# Designing a minibinder against RimM

A proline sits within a strand of RimM, followed directly by a pair of phenylalanines. Its ring has no backbone NH to donate and presents a compact, nonpolar surface, making it a useful landmark for this binding site. The target is ribosome maturation factor RimM from a Bacteroidales bacterium, possibly just one domain of it, and the binder is a 71-residue miniprotein.

Target sequence: MRKAIDKANCTEIGYVKKTHGVKGEVQIVFQEGLDELIEGLDYLFFDVEGLLVPFFIDSIFSIGPNSAILQFETLRSKEKAAAFAGCKLFIETEAFDDSDVEFSPQLLKGFVLIDQHRKERGTITAVDDYGGNMVFTVGKGRNELLVPFHDDLLLEFDPRKKKIVMQCPEGL

Starting binder: VKIKYKFKKRPKYNIYIVTIYFYNDDGDDDDDDNVVEAAFFVDDDDEDFDFDDFLSNFEFDPKTKRLYIIR

Here is the predicted structure of the unmutated complex.
């Protein structure tokens, strides 16, 4: 299957935390729950100064929770791997959609939220779990909204346009 | 369709920026829209690294004007 390299069609999944070993292994920190994706992936994109650089995965040494230790085919020394510490990691959004990983609301960060009346309410800037009560922060500053979320409230999901339609409380 | 490549290295990261130019023989393409930029990690110190083999994992499609991973 052919996949185009286009940042607009990619989703952030985590970042490089630090080098791990002398052979260029690195520790990856994932957004909540996304460590489950790693076994189905052949490569990750590193965001290097705004450019997505593909790195093919050679070996996976450990997984989870929310973490992994990886070695990439072309990154084979600690000295060269150190340059990428703090680097954000992306995958194609289509690769996420094709995975067996359960839907995680954390992936909706950065999506535009549209309510049941087709009114655009803003961008999801935070996703928080308060003892099983999921809440989206929509927008920023004084106009931000706190929107409760459950799977049953989700009406439409468009990962390519990064938009959702969901049932929101009346009076927001 | 003719395809031409230019390479520029970012030494801090050992990455190469590849600029892809593509042309039609009859000159129908706009030069502003006929450029694609991609970046790849290349370890200059790895004597076993085969850059041509590495690039074979990628395909440029002049119809879509996009670079694809085909591995």
């Amino acid at each position: 299957m052919r996949k185009a390299i286009d940042k607009a069609n990619c989703t952030e999944i985590g970042y490089v935390k630090k080098t791990h070993g002398v052979k260029g292994e690195v520790q990856i920190v994932f957004q909540e729950g996304l460590d489950e994706l790693i076994e189905g992936l052949d490569y990750l994109f590193f965001d290097v100064e705004g450019l997505l650089v593909p790195f093919f995965i050679d070996s996976i040494f450990s997984i989870g929770p929310n973490s992994a230790i990886l070695q990439f085919e072309t990154l084979r020394s600690k000295e060269k791997a150190a340059a990428f510490a703090g680097c954000k990691l992306f995958i194609e959004t289509e690769a996420f959609d094709d995975s067996d990983v359960e839907f995680s609301p954390q992936l909706l960060k950065g999506f535009v939220l549209i309510d049941q009346h087709r009114k655009e309410r803003g961008t999801i800037t935070a996703v928080d779990d308060y003892g099983g009560n999921m809440v989206f922060t929509v927008g920023k500053g004084r106009n931000e909204l706190l929107v409760p979320f459950h799977d049953d409230l989700l009406l439409e999901f468009d990962p390519r346009k990064k938009k959702i339609v969901m049932q929101c409380p009346e009076g927001l | 369709v003719k395809i031409k490549y230019k390479f520029k290295k970012r030494p801090k990261y050992n990455i190469y920026i590849v600029t892809i130019y593509f042309y039609n023989d009859d000159g129908d393409d706009d030069d502003d829209d006929n450029v694609v930029e991609a970046a790849f990690f290349v370890d200059d110190d790895d004597e076993d690294f085969d850059f041509d083999d590495f690039l074979s994992n990628f395909e440029f499609d002049p119809k879509t004007k996009r670079l694809y991973i085909i591995r």

Every structure and every effect on binding described here is a computational prediction, not a measurement. Each variant is made from, and compared with, the best design so far, called the baseline.

## The hydrophobic face and the N-terminal segment

Against the starting baseline, the Ala39Tyr + Asp61Ile variant loses heavily on predicted affinity. The binder's Ala39, on its third strand, rests against target Leu51, while binder Asp61, on the fourth, forms a salt bridge with target Arg2. The variant cannot be placed reliably on the target. Tyrosine may crowd a space suited to a methyl group, and isoleucine cannot pair with a charge, but the two effects cannot be separated.

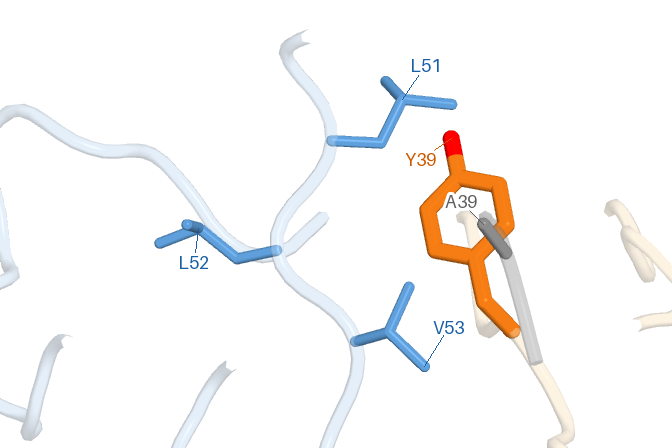
Ala39Tyr near target Leu51, Leu52 and Val53, with the old side chain in gray, the new one in orange and target residues in blue. These views use one predicted model apiece and draw its polar contacts as dashes; the discussion ignores those that don't recur across predictions.

Upon Ile15Asp + Asp43Gly, the complex is predicted to form far less readily. In the baseline, Ile15 on the binder's second strand touches target Val48 and Val53, and Asp43 in a binder loop pairs with target Lys80. Again no dependable arrangement emerges. Putting a carboxylate against valines is usually costly, and glycine gives up the salt bridge, so either could be responsible.

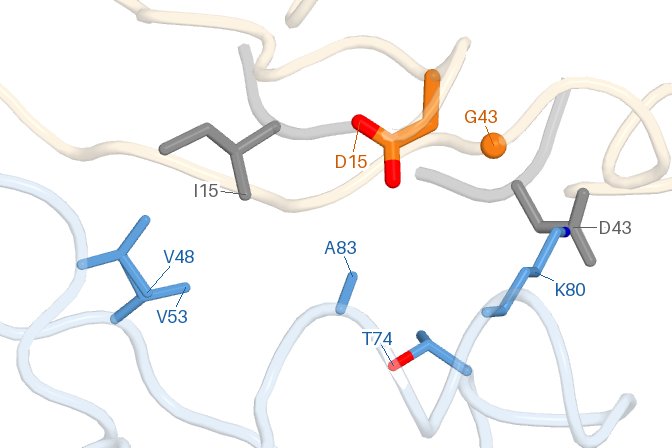
Ile15Asp and Asp43Gly, shown with target Val48, Val53, Thr74, Lys80 and Ala83.

The binder is next altered by Tyr13Thr, and its modelled grip stays about as it was. The loop tyrosine lies across target Val48, Glu49, Ala83 and Phe84, whereas the short threonine makes no lasting contact. Binder Ile15 trades Val48 for Phe84, binder Phe41 reaches Lys80, and binder Ile17 leaves Leu51. This rearrangement may compensate for the missing ring. With no gain, the baseline keeps Tyr13.

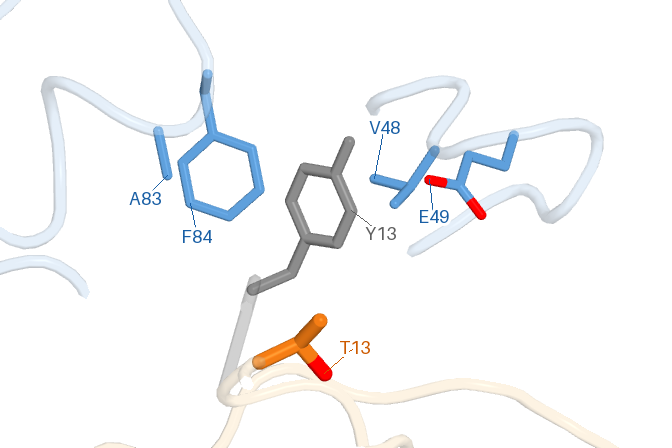
Tyr13Thr beside target Val48, Glu49, Ala83 and Phe84.

According to the prediction, Tyr68Met makes the binder much worse at holding the target. Tyr68, on the binder's fifth strand, lies along target Arg2, Lys3 and Ala4. With methionine, the binding mode becomes uncertain. A flat, rigid ring probably supports this N-terminal segment in a way that a flexible chain cannot.

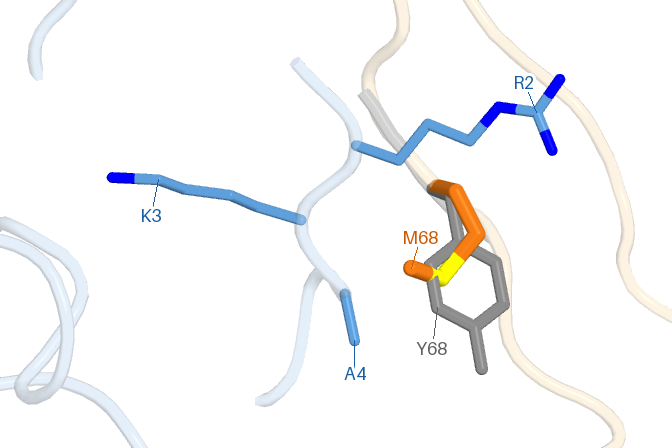
Tyr68Met alongside target Arg2, Lys3 and Ala4.

Next to the baseline, the Ile15Phe variant is predicted to bind the target worse. The isoleucine's fit against target Val48 and Val53 gives way to a complex too uncertain for contacts to be read. Phenylalanine is still hydrophobic, so size or shape is the likely problem. Taken with the aspartate variant, this suggests a preference for a moderately sized aliphatic residue.

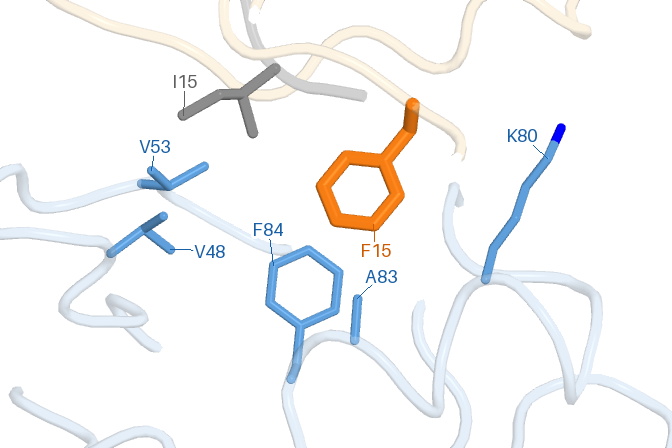
Ile15Phe laid onto the baseline's pose, near target Val48, Val53, Lys80, Ala83 and Phe84.

## Around the target's Pro54 and Phe56

If Glu37Lys + Phe58Tyr is applied to the binder, binding is expected to go up. Position 37, on the third strand, only grazes target Leu51 with either charge. On the fourth strand, Tyr58 keeps the phenylalanine's contacts with target Ile5 and Pro54 but not Phe56. Binder Phe40 gains Ile5, binder Phe54 leaves Phe56 and Thr74, and binder Asp43 lies less closely against Lys80.

These shifts do not clearly explain the gain. The added hydroxyl or the reversed surface charge could matter, but neither is tested alone. Both substitutions enter the baseline.

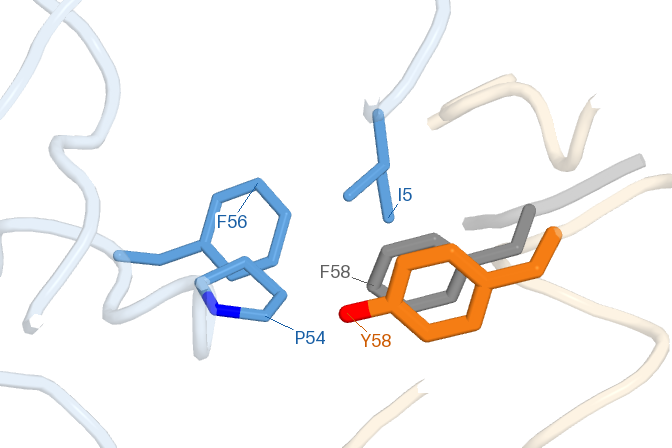
Phe58Tyr with target Ile5, Pro54 and Phe56.

Against this new baseline, the Asn57Tyr variant loses on computed affinity. Asn57, in the binder's helix, now has no persistent partner on the target. Tyrosine reaches Pro54 and Phe56, and binder Ile69 also gains Pro54. However, binder Phe40 loses Ile5 and Pro54, and the salt bridge from Asp43 to Lys80 disappears. The new ring seems to displace more useful interactions than it adds.

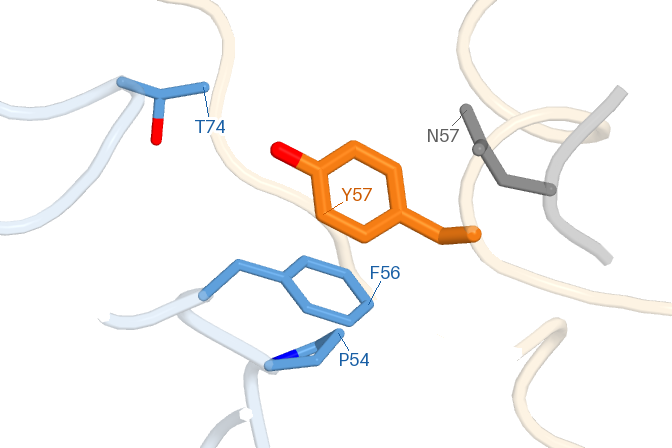
Asn57Tyr near target Pro54, Phe56 and Thr74.

Upon Val35Pro, the modelled complex forms much less readily. Neither residue maintains contact with the target, and the only loss is between binder Phe40 and target Ile5, which hardly accounts for so large a drop. Valine favors strands, whereas proline restricts the backbone and removes a hydrogen-bond donor. It may therefore distort the binder's third strand.

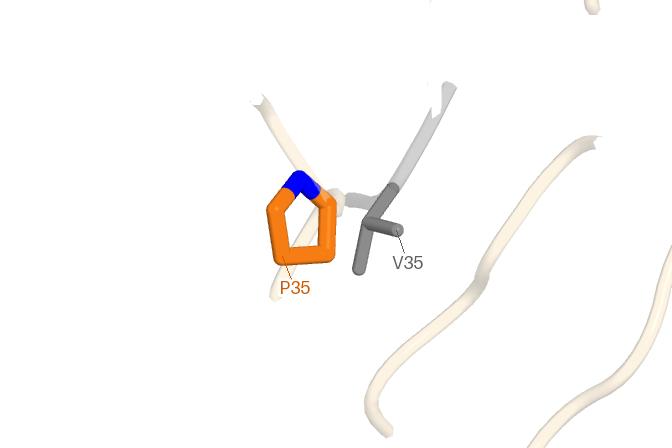
Val35Pro, with no target residue close enough to be drawn.

## The backbone pairing and the charged rim

The binder is altered by Leu67Glu, and its predicted grip is greatly loosened. Leu67, on the fifth strand, meets target Ile5 through both nonpolar contact and a hydrogen bond between backbones. The glutamate variant has no well-defined position on the target. Glutamate could make the same backbone bond, so the likelier trouble is a charge in hydrophobic surroundings.

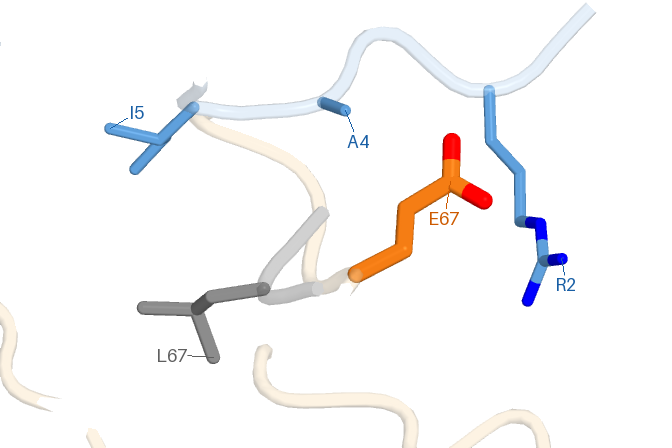
Leu67Glu laid onto the baseline's pose, beside target Arg2, Ala4 and Ile5.

According to the prediction, Val35Pro + Ile69Val leaves the binder far worse at holding the target. Ile69, also on the fifth strand, makes a backbone hydrogen bond with target Lys3 and nestles among Ile5, Tyr43, Phe45 and Phe56. Valine keeps the aromatic neighbors but loses Ile5 and the hydrogen bond. Pro35 stays clear of the target, and binder Phe40 again loses Ile5. Since the proline alone causes a large drop, this variant says little about the valine.

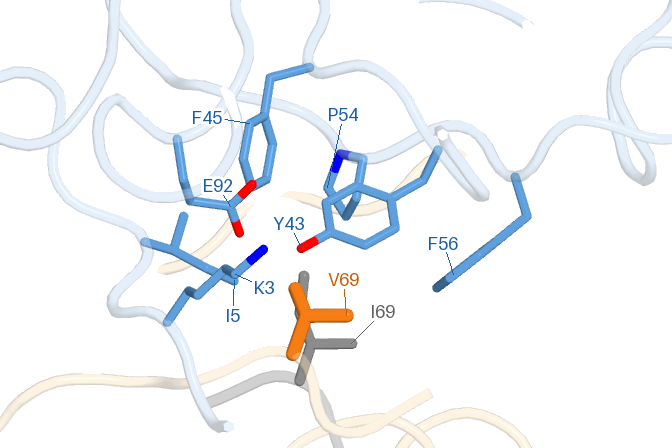
Ile69Val among target Lys3, Ile5, Tyr43, Phe45 and Phe56.

Next to the baseline, the Asp43Lys variant binds worse in the prediction. The loop aspartate touches target Thr74 and pairs with Lys80, while lysine merely brushes Thr74. Binder Phe40 also loses Ile5 and Pro54, although Ile69 gains Pro54. In this setting, the lost salt bridge and the shifted packing may both contribute.

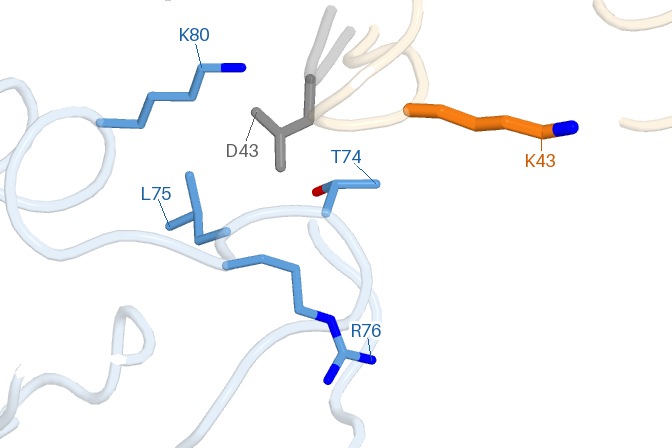
Asp43Lys near target Thr74, Leu75, Arg76 and Lys80.

If Val36Leu + Ile69Val is applied, computed binding goes down sharply. Position 36, on the third strand, does not engage the target before or after. Val69 retains the isoleucine's nonpolar partners this time, but the backbone bond to Lys3 is again missing. Binder Arg66 loses its salt bridge to target Asp6 and Phe40 loses Ile5, despite new contacts from binder Asn57 and Tyr58 to Phe56 and from Asp43 to Lys80.

The recurring loss of the backbone bond suggests that isoleucine helps seat this strand. Valine is never tested alone, however, and Leu36 may share the blame.

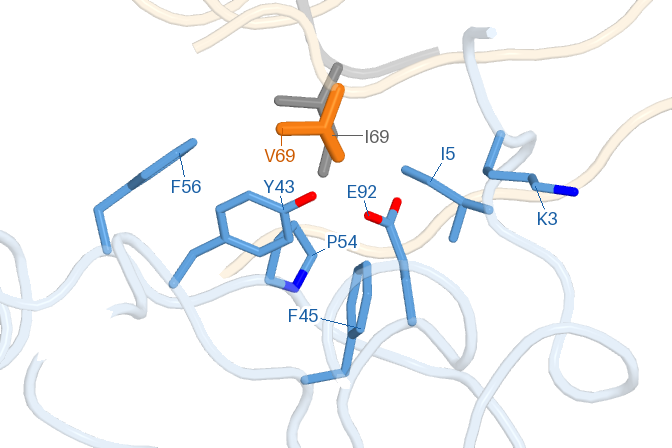
Ile69Val, from the variant that also carries Val36Leu, with target Lys3, Ile5, Tyr43, Phe45 and Phe56.

Against the baseline, the Arg10Met variant loses on predicted affinity. Arg10, on the binder's first strand, forms a salt bridge with target Glu49. Methionine still touches that glutamate but cannot complement its charge, which suggests that the electrostatic pairing is what counts.

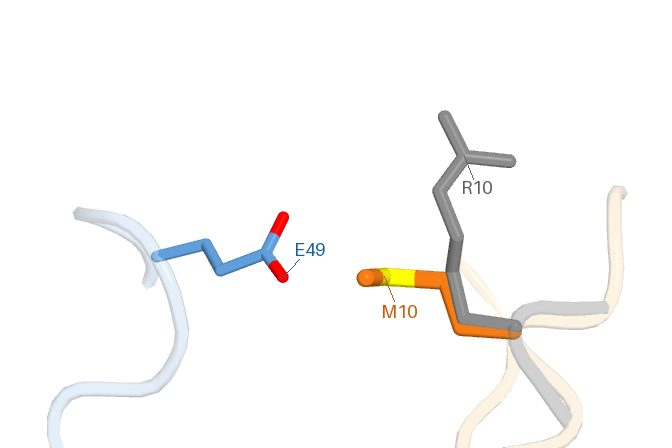
Arg10Met beside target Glu49.

## The surface near the target's Phe55 and Thr74

Upon Phe41Pro, the complex is expected to form more readily. Phe41, on the binder's third strand, contacts target Phe55, Thr74, Leu75 and Phe84. Proline keeps Phe55 and Thr74 and exchanges the others for Val53 and Pro54. Binder Ile69 gains Pro54, while binder Phe40 loses Ile5 and Pro54, and Tyr13 loses Glu49.

The compact ring may fit more closely against the target's strand, and its rigidity may suit the backbone here, in contrast to position 35. Phe40's contacts evidently are not essential, so their loss in earlier variants is a weak explanation by itself. Pro41 joins the baseline.

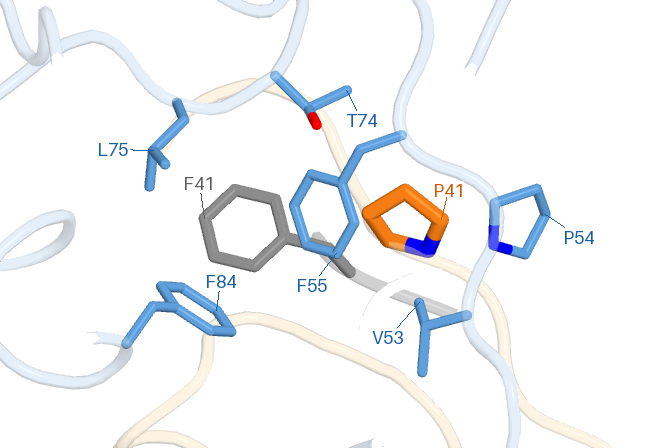
Phe41Pro with target Val53, Pro54, Phe55, Thr74, Leu75 and Phe84.

The new baseline is altered by Asp43Lys, and its predicted grip is essentially unchanged. With Pro41 present, Asp43 pairs with target Arg76 instead of Lys80. Lysine gives up that bridge and again only skims Thr74. The contacts do not show why this costs nothing, but the value of the acid apparently depends on its surroundings. Asp43 stays.

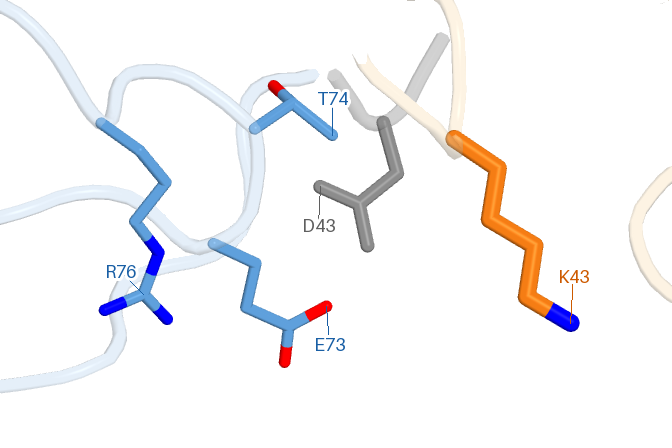
Asp43Lys in the Pro41 background, near target Glu73, Thr74 and Arg76.

## What RimM wants from a binder

The best design overall carries Glu37Lys + Phe41Pro + Phe58Tyr. It is predicted to bind far better than the starting design, with a confidently modelled interface.

Final binder: VKIKYKFKKRPKYNIYIVTIYFYNDDGDDDDDDNVVKAAFPVDDDDEDFDFDDFLSNYEFDPKTKRLYIIR

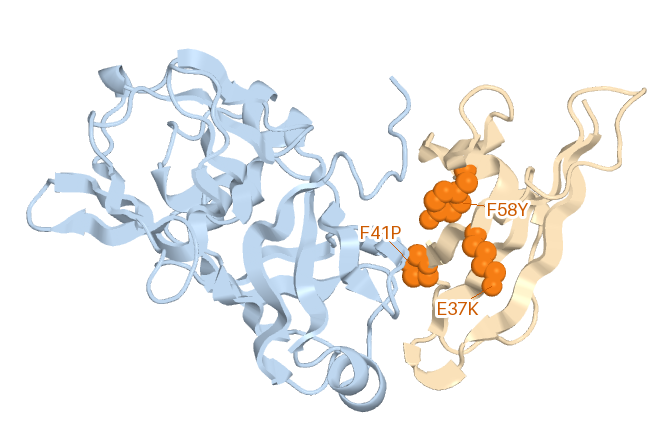
The whole final complex, with the target in pale blue, the binder in pale orange and the side chains that differ from the start as orange spheres.

The predictions favor a binder strand that pairs with the backbone of target Lys3 and Ile5. On that strand they favor nonpolar Leu67, the ring of Tyr68 along Arg2 to Ala4 and, less certainly, Ile69 among target Tyr43, Phe45 and Phe56.

Across the hydrophobic face, they favor compact Pro41 against target Val53 to Phe55 and aliphatic Ile15 against Val48 and Val53. Tyr58, beside target Ile5 and Pro54, is supported only together with Lys37. At the rim, binder Arg10 is favored opposite Glu49, whereas Tyr13 and, once Pro41 is present, Asp43 appear replaceable. Small Ala39 against Leu51 and acidic Asp61 against Arg2 are prudent to keep, though they are only changed together.

The predictions argue against charge at binder position 67, a flexible methionine at 68, aromatic bulk at 15 or 57, and proline at 35, even though that residue lies away from the target.